# Designing a minibinder against a tautomerase-like protein

The target is a tautomerase cis-CaaD-like domain-containing protein from Actinomycetes: MPLWTIYHTPNVFSDNEKSELAKSITEVYVTVGLPRFYVVTVFKEIEPSDFYVGGEQTGTAVRIVVDHIARTLPDKAGRERITQYLGRVLAPHLDRAHVHWEFHIDETSEELWMINGLVPPPMNSEAEREWARTNQSSPYPAPV

The starting binder has this sequence: SEERFDEVVERYEAVLERMREIMRARGDDNVRVIEKFINYVRAYRRDPDGDLEDVIDALSWYVWWLKQRFENDDVEDLVDELFELLRELEEAL

Backbone model:
């Protein structure tokens, strides 16, 4: 459900730093009741010759795309607050000297995703809560 | 003012406690989510640090997910009240 794709230049993250960031991202969603396995974080190291900021390949950079599946979109003020919140989650991991970091949030309809061949259950359904409890997908009766 | 802000946070916590009572009464395991949110608010109230914008950002995150989670639920009106209290927090800055 949340997919975080983290493009970065070499030497930005140690393996431990990647692990800690992925855990921080995961807890943000688990705290609000999502199954832990819904949260996918992917790190993609990019050769400096393939990573440009402002037309230049200088510096150390991180570019993140956050893909959310949501049924209700926030208004403009809510979008600003949600973006600030995720920025504060990221800052302890990314806000270092000489690191350019940037993210944005994309949203997709909940009807356009699949996990392990299953259509995921509606948010806060009995099936979703079971998936959260077991931390795995499983067949479930479709709600009427 | 900070005094006004803290008064609104207290009312925000009271709404969450009402939601927790309802979750407990109906055996709803969403009580765990509500309790985490209450714990965040109580931690702020015990030791308010200096960045009130951080508090509003965190509360906004929780409320938007609660809205999705409790769409068409009996507690949806309480979630809407939390949204109104967020606007009051903005005004109290």

The site combines a largely hydrophobic patch (target V28, Y29, V32, L34, I82, Y85, L86) with charged residues (target R81, R88, E128) and nearby loops. The binder meets it mainly through helix 3. All structures and outcomes here are computed predictions, not measurements. Each design is compared with the incumbent, the best so far, and mutations always refer to the binder.

## 1. I56→A

Is I56→A a gain, a loss or neutral for predicted binding? A gain, and it becomes the incumbent. Isoleucine and alanine both pack against target R81, so the contacts do not explain the improvement. A smaller side chain may leave the arginine more room.

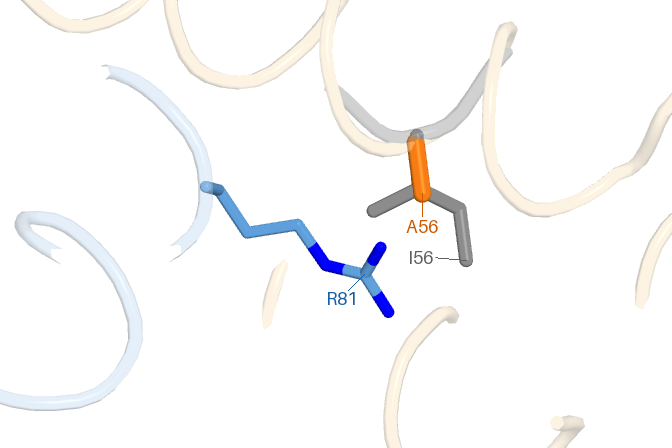
I56→A beside target R81, with the old side chain gray, the new one orange and the target blue. Throughout, dashed lines are the polar contacts of just the one model drawn; the discussion ignores those that don't recur across predictions.

## 2. S60→M, W61→I, Y62→S, E71→L

Do S60→M, W61→I, Y62→S and E71→L give a better, worse or equivalent predicted binder? A far worse one, with no reliable placement on the target. In the incumbent, S60 touches target R81, W61 fills the hydrophobic patch, Y62 rests on target T31 and V32, and E71 pairs with target R71. No single mutation can be blamed.

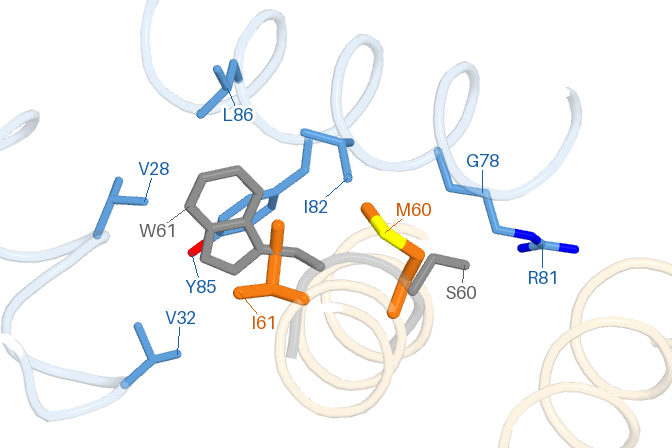
W61→I and S60→M near target V28, R81, I82 and Y85.

## 3. Y62→H

If Y62→H is introduced, does predicted binding go down? No, it holds about steady, and the incumbent stays. Tyrosine packs against target T31 and V32, while histidine makes no lasting contact. This helix 3 position appears to contribute little.

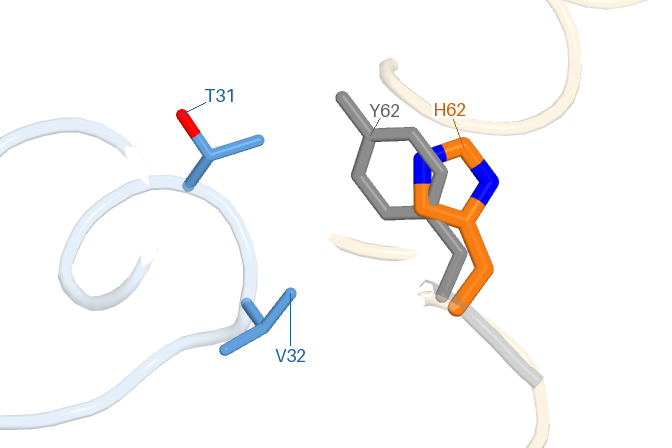
Y62→H beside target T31 and V32.

## 4. W65→F

Does W65→F retain less predicted affinity than the incumbent? Yes, it retains less and is dropped. Phenylalanine keeps tryptophan's contacts with target Y29, V32 and L34 but misses target M1 and M123. The larger ring system is probably needed to span this surface.

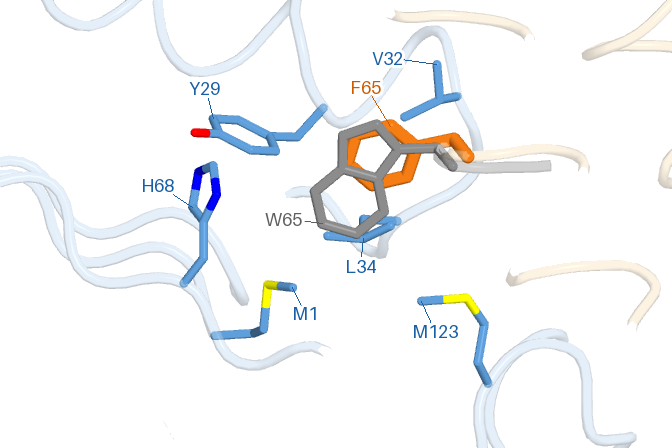
W65→F among target M1, Y29, V32, L34 and M123.

## 5. W61→F

Is the binder predicted to be worse after W61→F? Yes, it is expected to bind worse, so tryptophan stays. Phenylalanine still packs against target V28, I82, Y85 and L86, but no longer against Y29 or H68. Lacking a ring NH, it also loses the hydrogen bond to the backbone of target V28.

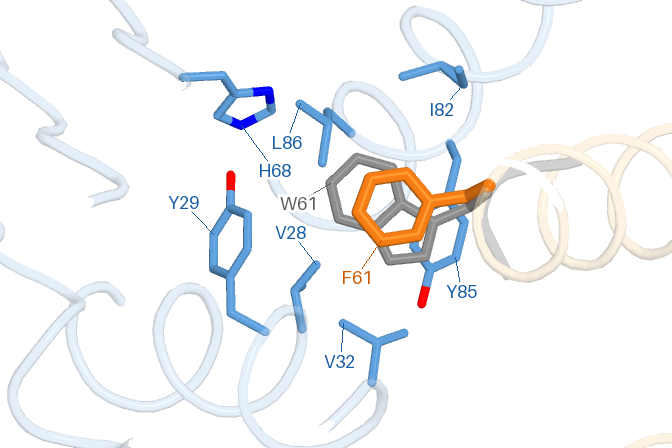
W61→F among target V28, Y29, H68, I82 and Y85.

## 6. E90→F

Does E90→F count as a gain, a loss or neutral in predicted binding? A loss, and the incumbent stands. From helix 4, glutamate forms a salt bridge with target R81. Phenylalanine packs against target A77 and R81, which apparently does not make up for the lost charge pair.

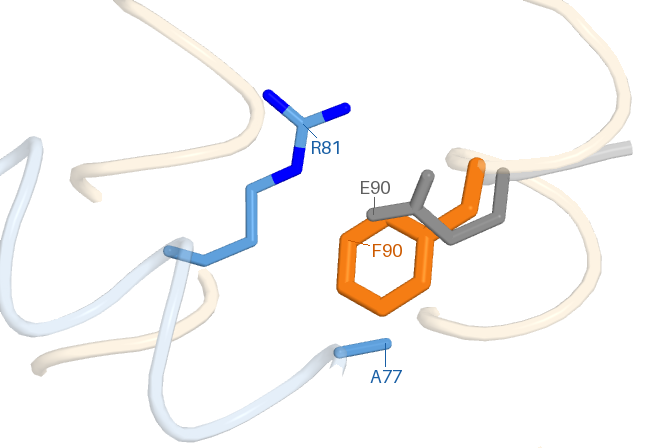
E90→F beside target A77 and R81.

## 7. D57→N, S60→A, W64→Y, R69→M

With D57→N, S60→A, W64→Y and R69→M, is the predicted binder better, worse or equivalent? Better, and all four carry forward.

N57 trades salt bridges with target R81 and R88 for a hydrogen bond to R81, which A60 touches as serine did. Y64 keeps tryptophan's packing on target A70 and I82, exchanges P74 for L73, and hydrogen-bonds to target H68 and E107 instead of the T72 backbone. M69 still touches target M123 and N124 but loses the salt bridge to E128. Tyrosine's new bonds are a plausible benefit, though the credit cannot be divided.

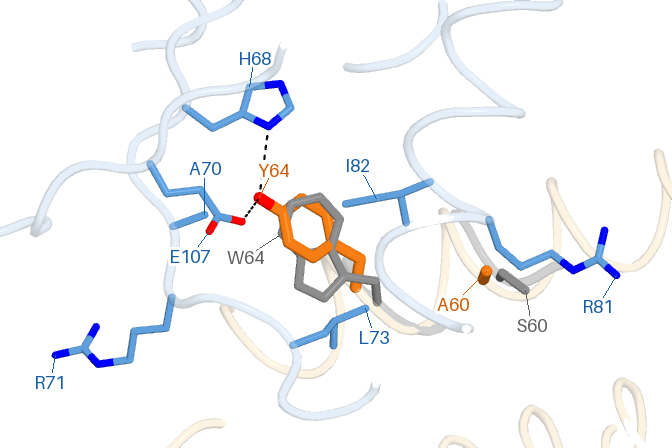
W64→Y and S60→A near target H68, A70, R81, I82 and E107.

## 8. F83→D

Does introducing F83→D lower predicted binding? Yes, it drops, so phenylalanine stays. Its ring reaches from helix 4 to target L73, P74 and D75, whereas aspartate makes no stable contact. A short acid probably suits neither the nonpolar residues nor the negative charge of this loop.

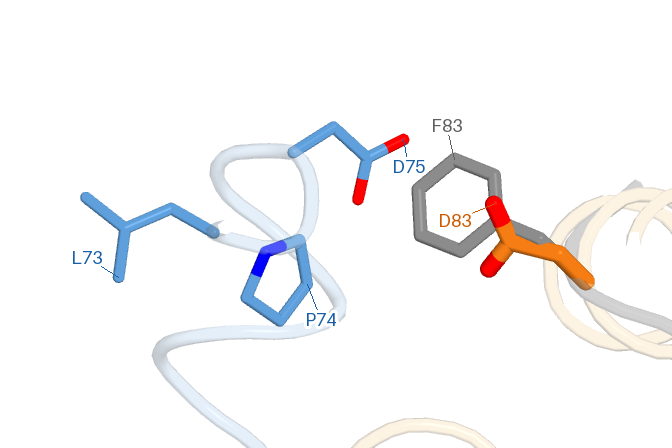
F83→D beside target L73, P74 and D75.

## 9. D29→E, E53→D, M69→F, E90→Y

Does the design with D29→E, E53→D, M69→F and E90→Y retain less predicted affinity than the incumbent? Yes, far less, and no trustworthy complex emerges. In the incumbent, D29 pairs with target R129, E53 and E90 pair with target R81, and M69 touches target M123 and N124. Disturbing two partners of R81 may be costly, but the effects cannot be separated.

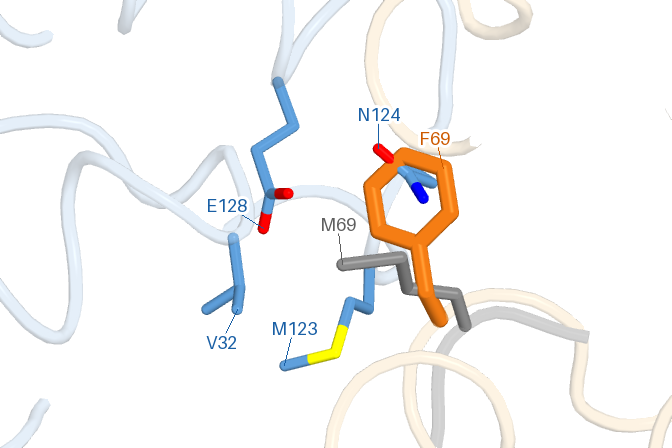
M69→F, with the variant laid onto the earlier design's pose, near target M123, N124 and E128.

## 10. M69→R

Is the binder predicted to be worse than the incumbent after M69→R? No, it is expected to bind better and takes over. Arginine keeps methionine's packing on target M123 and N124, adds G33, and restores a backbone hydrogen bond with N124 and the salt bridge to E128. These apparently outweigh the contacts that binder D28 and D29 lose with target R129. Design 7 therefore probably improved despite its methionine.

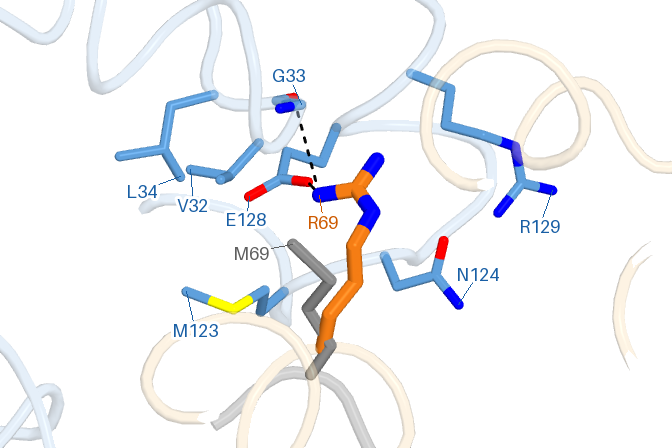
M69→R near target G33, M123, N124 and E128.

## 11. W61→M

Is W61→M a predicted gain, a loss or neutral for binding? A large loss, with no dependable binding position, so it is discarded. Tryptophan lies against target V28, Y29, H68, I82, Y85 and L86. Methionine is hydrophobic too, but lacks the broad, rigid ring and hydrogen-bond donor that seem to anchor the helix.

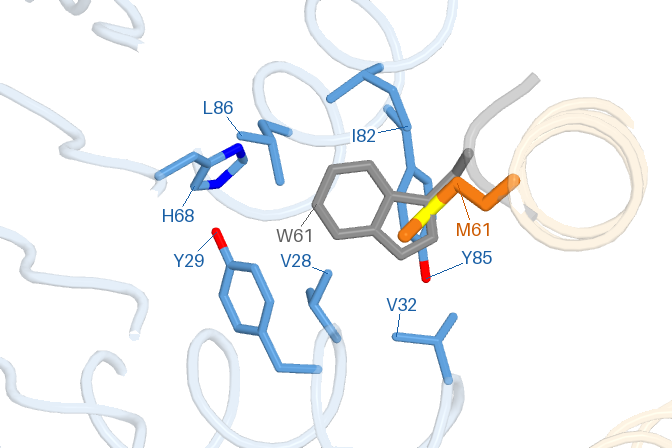
W61→M among target V28, Y29, H68, I82 and Y85.

## 12. Q68→M

Is the Q68→M design predicted to be a better, worse or equivalent binder? A worse one, and the incumbent stays. Methionine preserves the packing on target A70 and M123 but loses glutamine's hydrogen bond to the backbone of target R71. Binder Y64 and W65 also lose touch with target A70, suggesting that glutamine helps seat its neighbours.

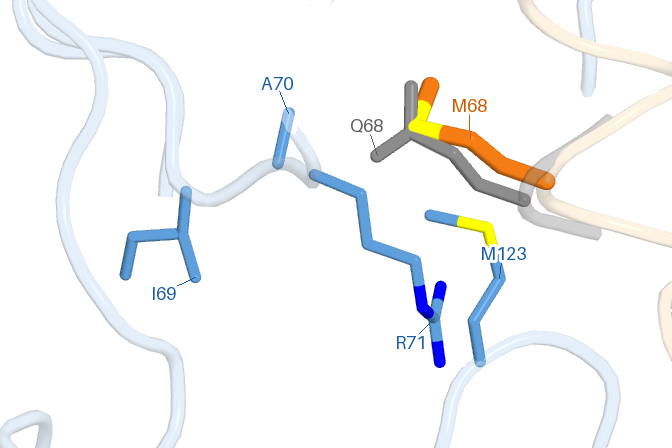
Q68→M beside target A70, R71 and M123.

## 13. Q68→E

If Q68→E goes in, does predicted binding fall? Yes, it falls, so glutamine remains. Glutamate adds a salt bridge to target R71 and a hydrogen bond to T72, but leaves A70. Meanwhile binder Y64 shifts from target H68, A70 and L73 toward P74, D75 and G78. That rearrangement may cost more than the new bonds supply.

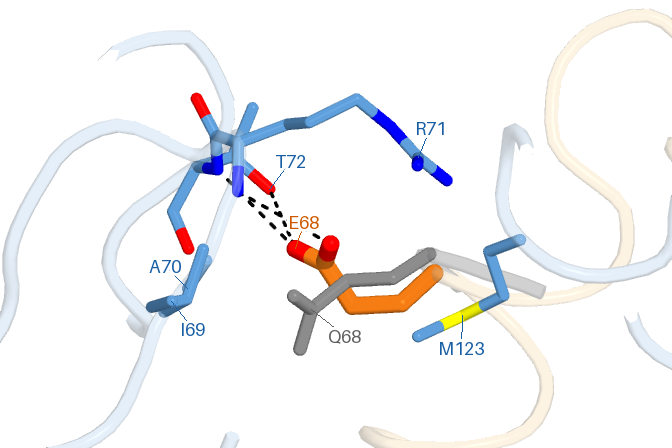
Q68→E beside target A70, R71, T72 and M123.

## 14. A56→E, N57→E, R69→M, D73→T

Is less affinity than the incumbent's predicted with A56→E, N57→E, R69→M and D73→T? Yes, far less, and the binder's placement becomes uncertain. In the incumbent, A56 and N57 contact target R81, R69 pairs with target E128, and D73 only grazes target N124. Methionine reverses the gain of design 10, and two more acids may crowd binder E53 and D54, but the shares are unknown.

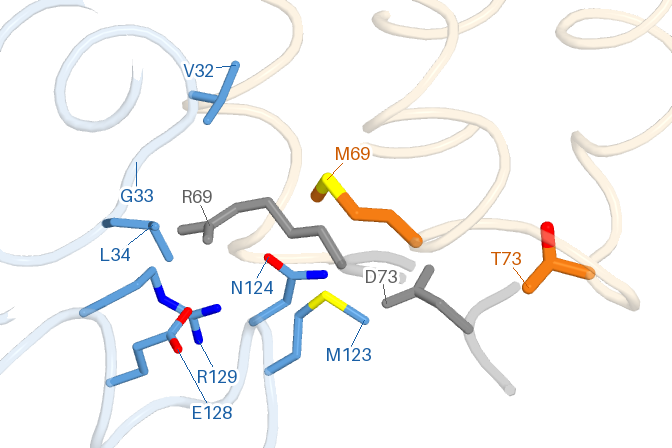
R69→M and D73→T near target M123, N124 and E128.

## 15. V33→I, E53→N, A58→T, Y62→R

Do V33→I, E53→N, A58→T and Y62→R make a worse predicted binder? No, it is expected to bind about the same and is not adopted. Position 33 moves from target V32 to G33, N53 replaces a salt bridge to target R81 with a hydrogen bond, and T58 still touches target Y85. R62 loses tyrosine's contacts, as histidine did. These positions look tolerant, although opposing effects could cancel.

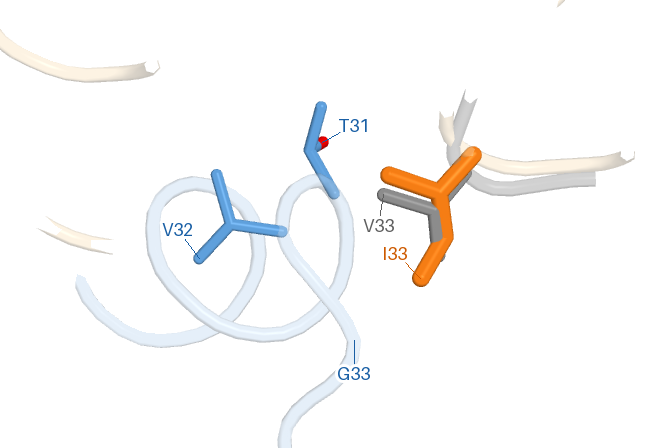
V33→I beside target T31, V32 and G33.

## 16. W61→F

On the current incumbent, is W61→F a gain, a loss or neutral for predicted binding? A large loss, and it is rejected. Phenylalanine again gives up the hydrogen bond to target V28 and packing on Y29 and H68, and now L86 too. Binder Y64 also shifts away from target H68, which may explain the greater cost than in design 5.

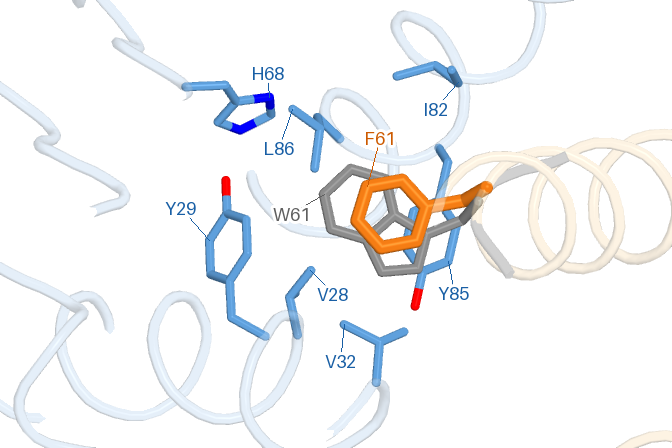
W61→F among target V28, Y29, H68, Y85 and L86.

## 17. K36→T

Does K36→T give a better, worse or equivalent predicted binder? A roughly equivalent one, so the incumbent stays. Lysine on helix 2 packs against target T31, which the shorter threonine only brushes. This contact seems to matter little.

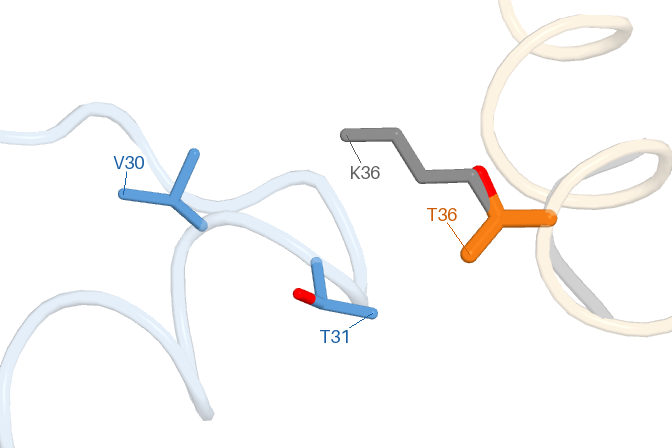
K36→T beside target V30 and T31.

## What the target wants

The best binder is design 10, which carries I56→A, D57→N, S60→A and W64→Y and is predicted to bind far better than the start: SEERFDEVVERYEAVLERMREIMRARGDDNVRVIEKFINYVRAYRRDPDGDLEDVANALAWYVYWLKQRFENDDVEDLVDELFELLRELEEAL

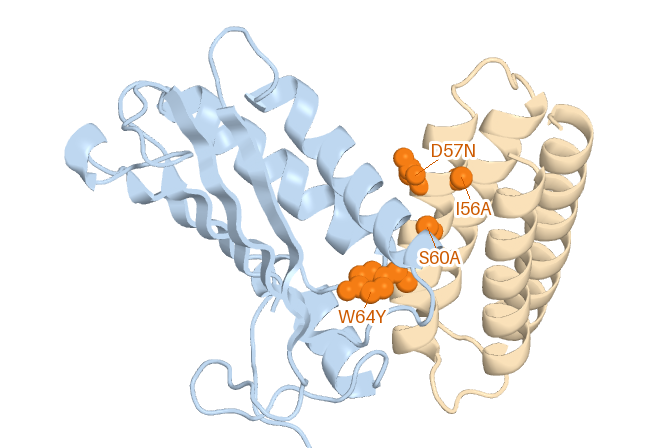
The whole final complex, with the target pale blue, the binder pale orange and side chains that differ from the start as orange spheres.

The predictions favor an aromatic face on binder helix 3. W61 fills the hydrophobic patch and hydrogen-bonds to the backbone of target V28, while W65 spans target Y29, V32, L34 and M123. Binder Y64 reaches target H68 and E107, though its benefit, like that of N57 and A60, is seen only in combination.

Around this core, they favor a neutral amide at binder position 68 for the target R71 backbone, arginine at 69 for target E128, and phenylalanine at 83 against target L73 and P74. Beside target R81, they favor a small alanine at 56 and glutamate at 90. Binder positions 36 and 62 appear forgiving.

The predictions argue against shrinking either tryptophan, placing an acid at 68 or 83, or swapping the charges at 69 and 90 for hydrophobic side chains.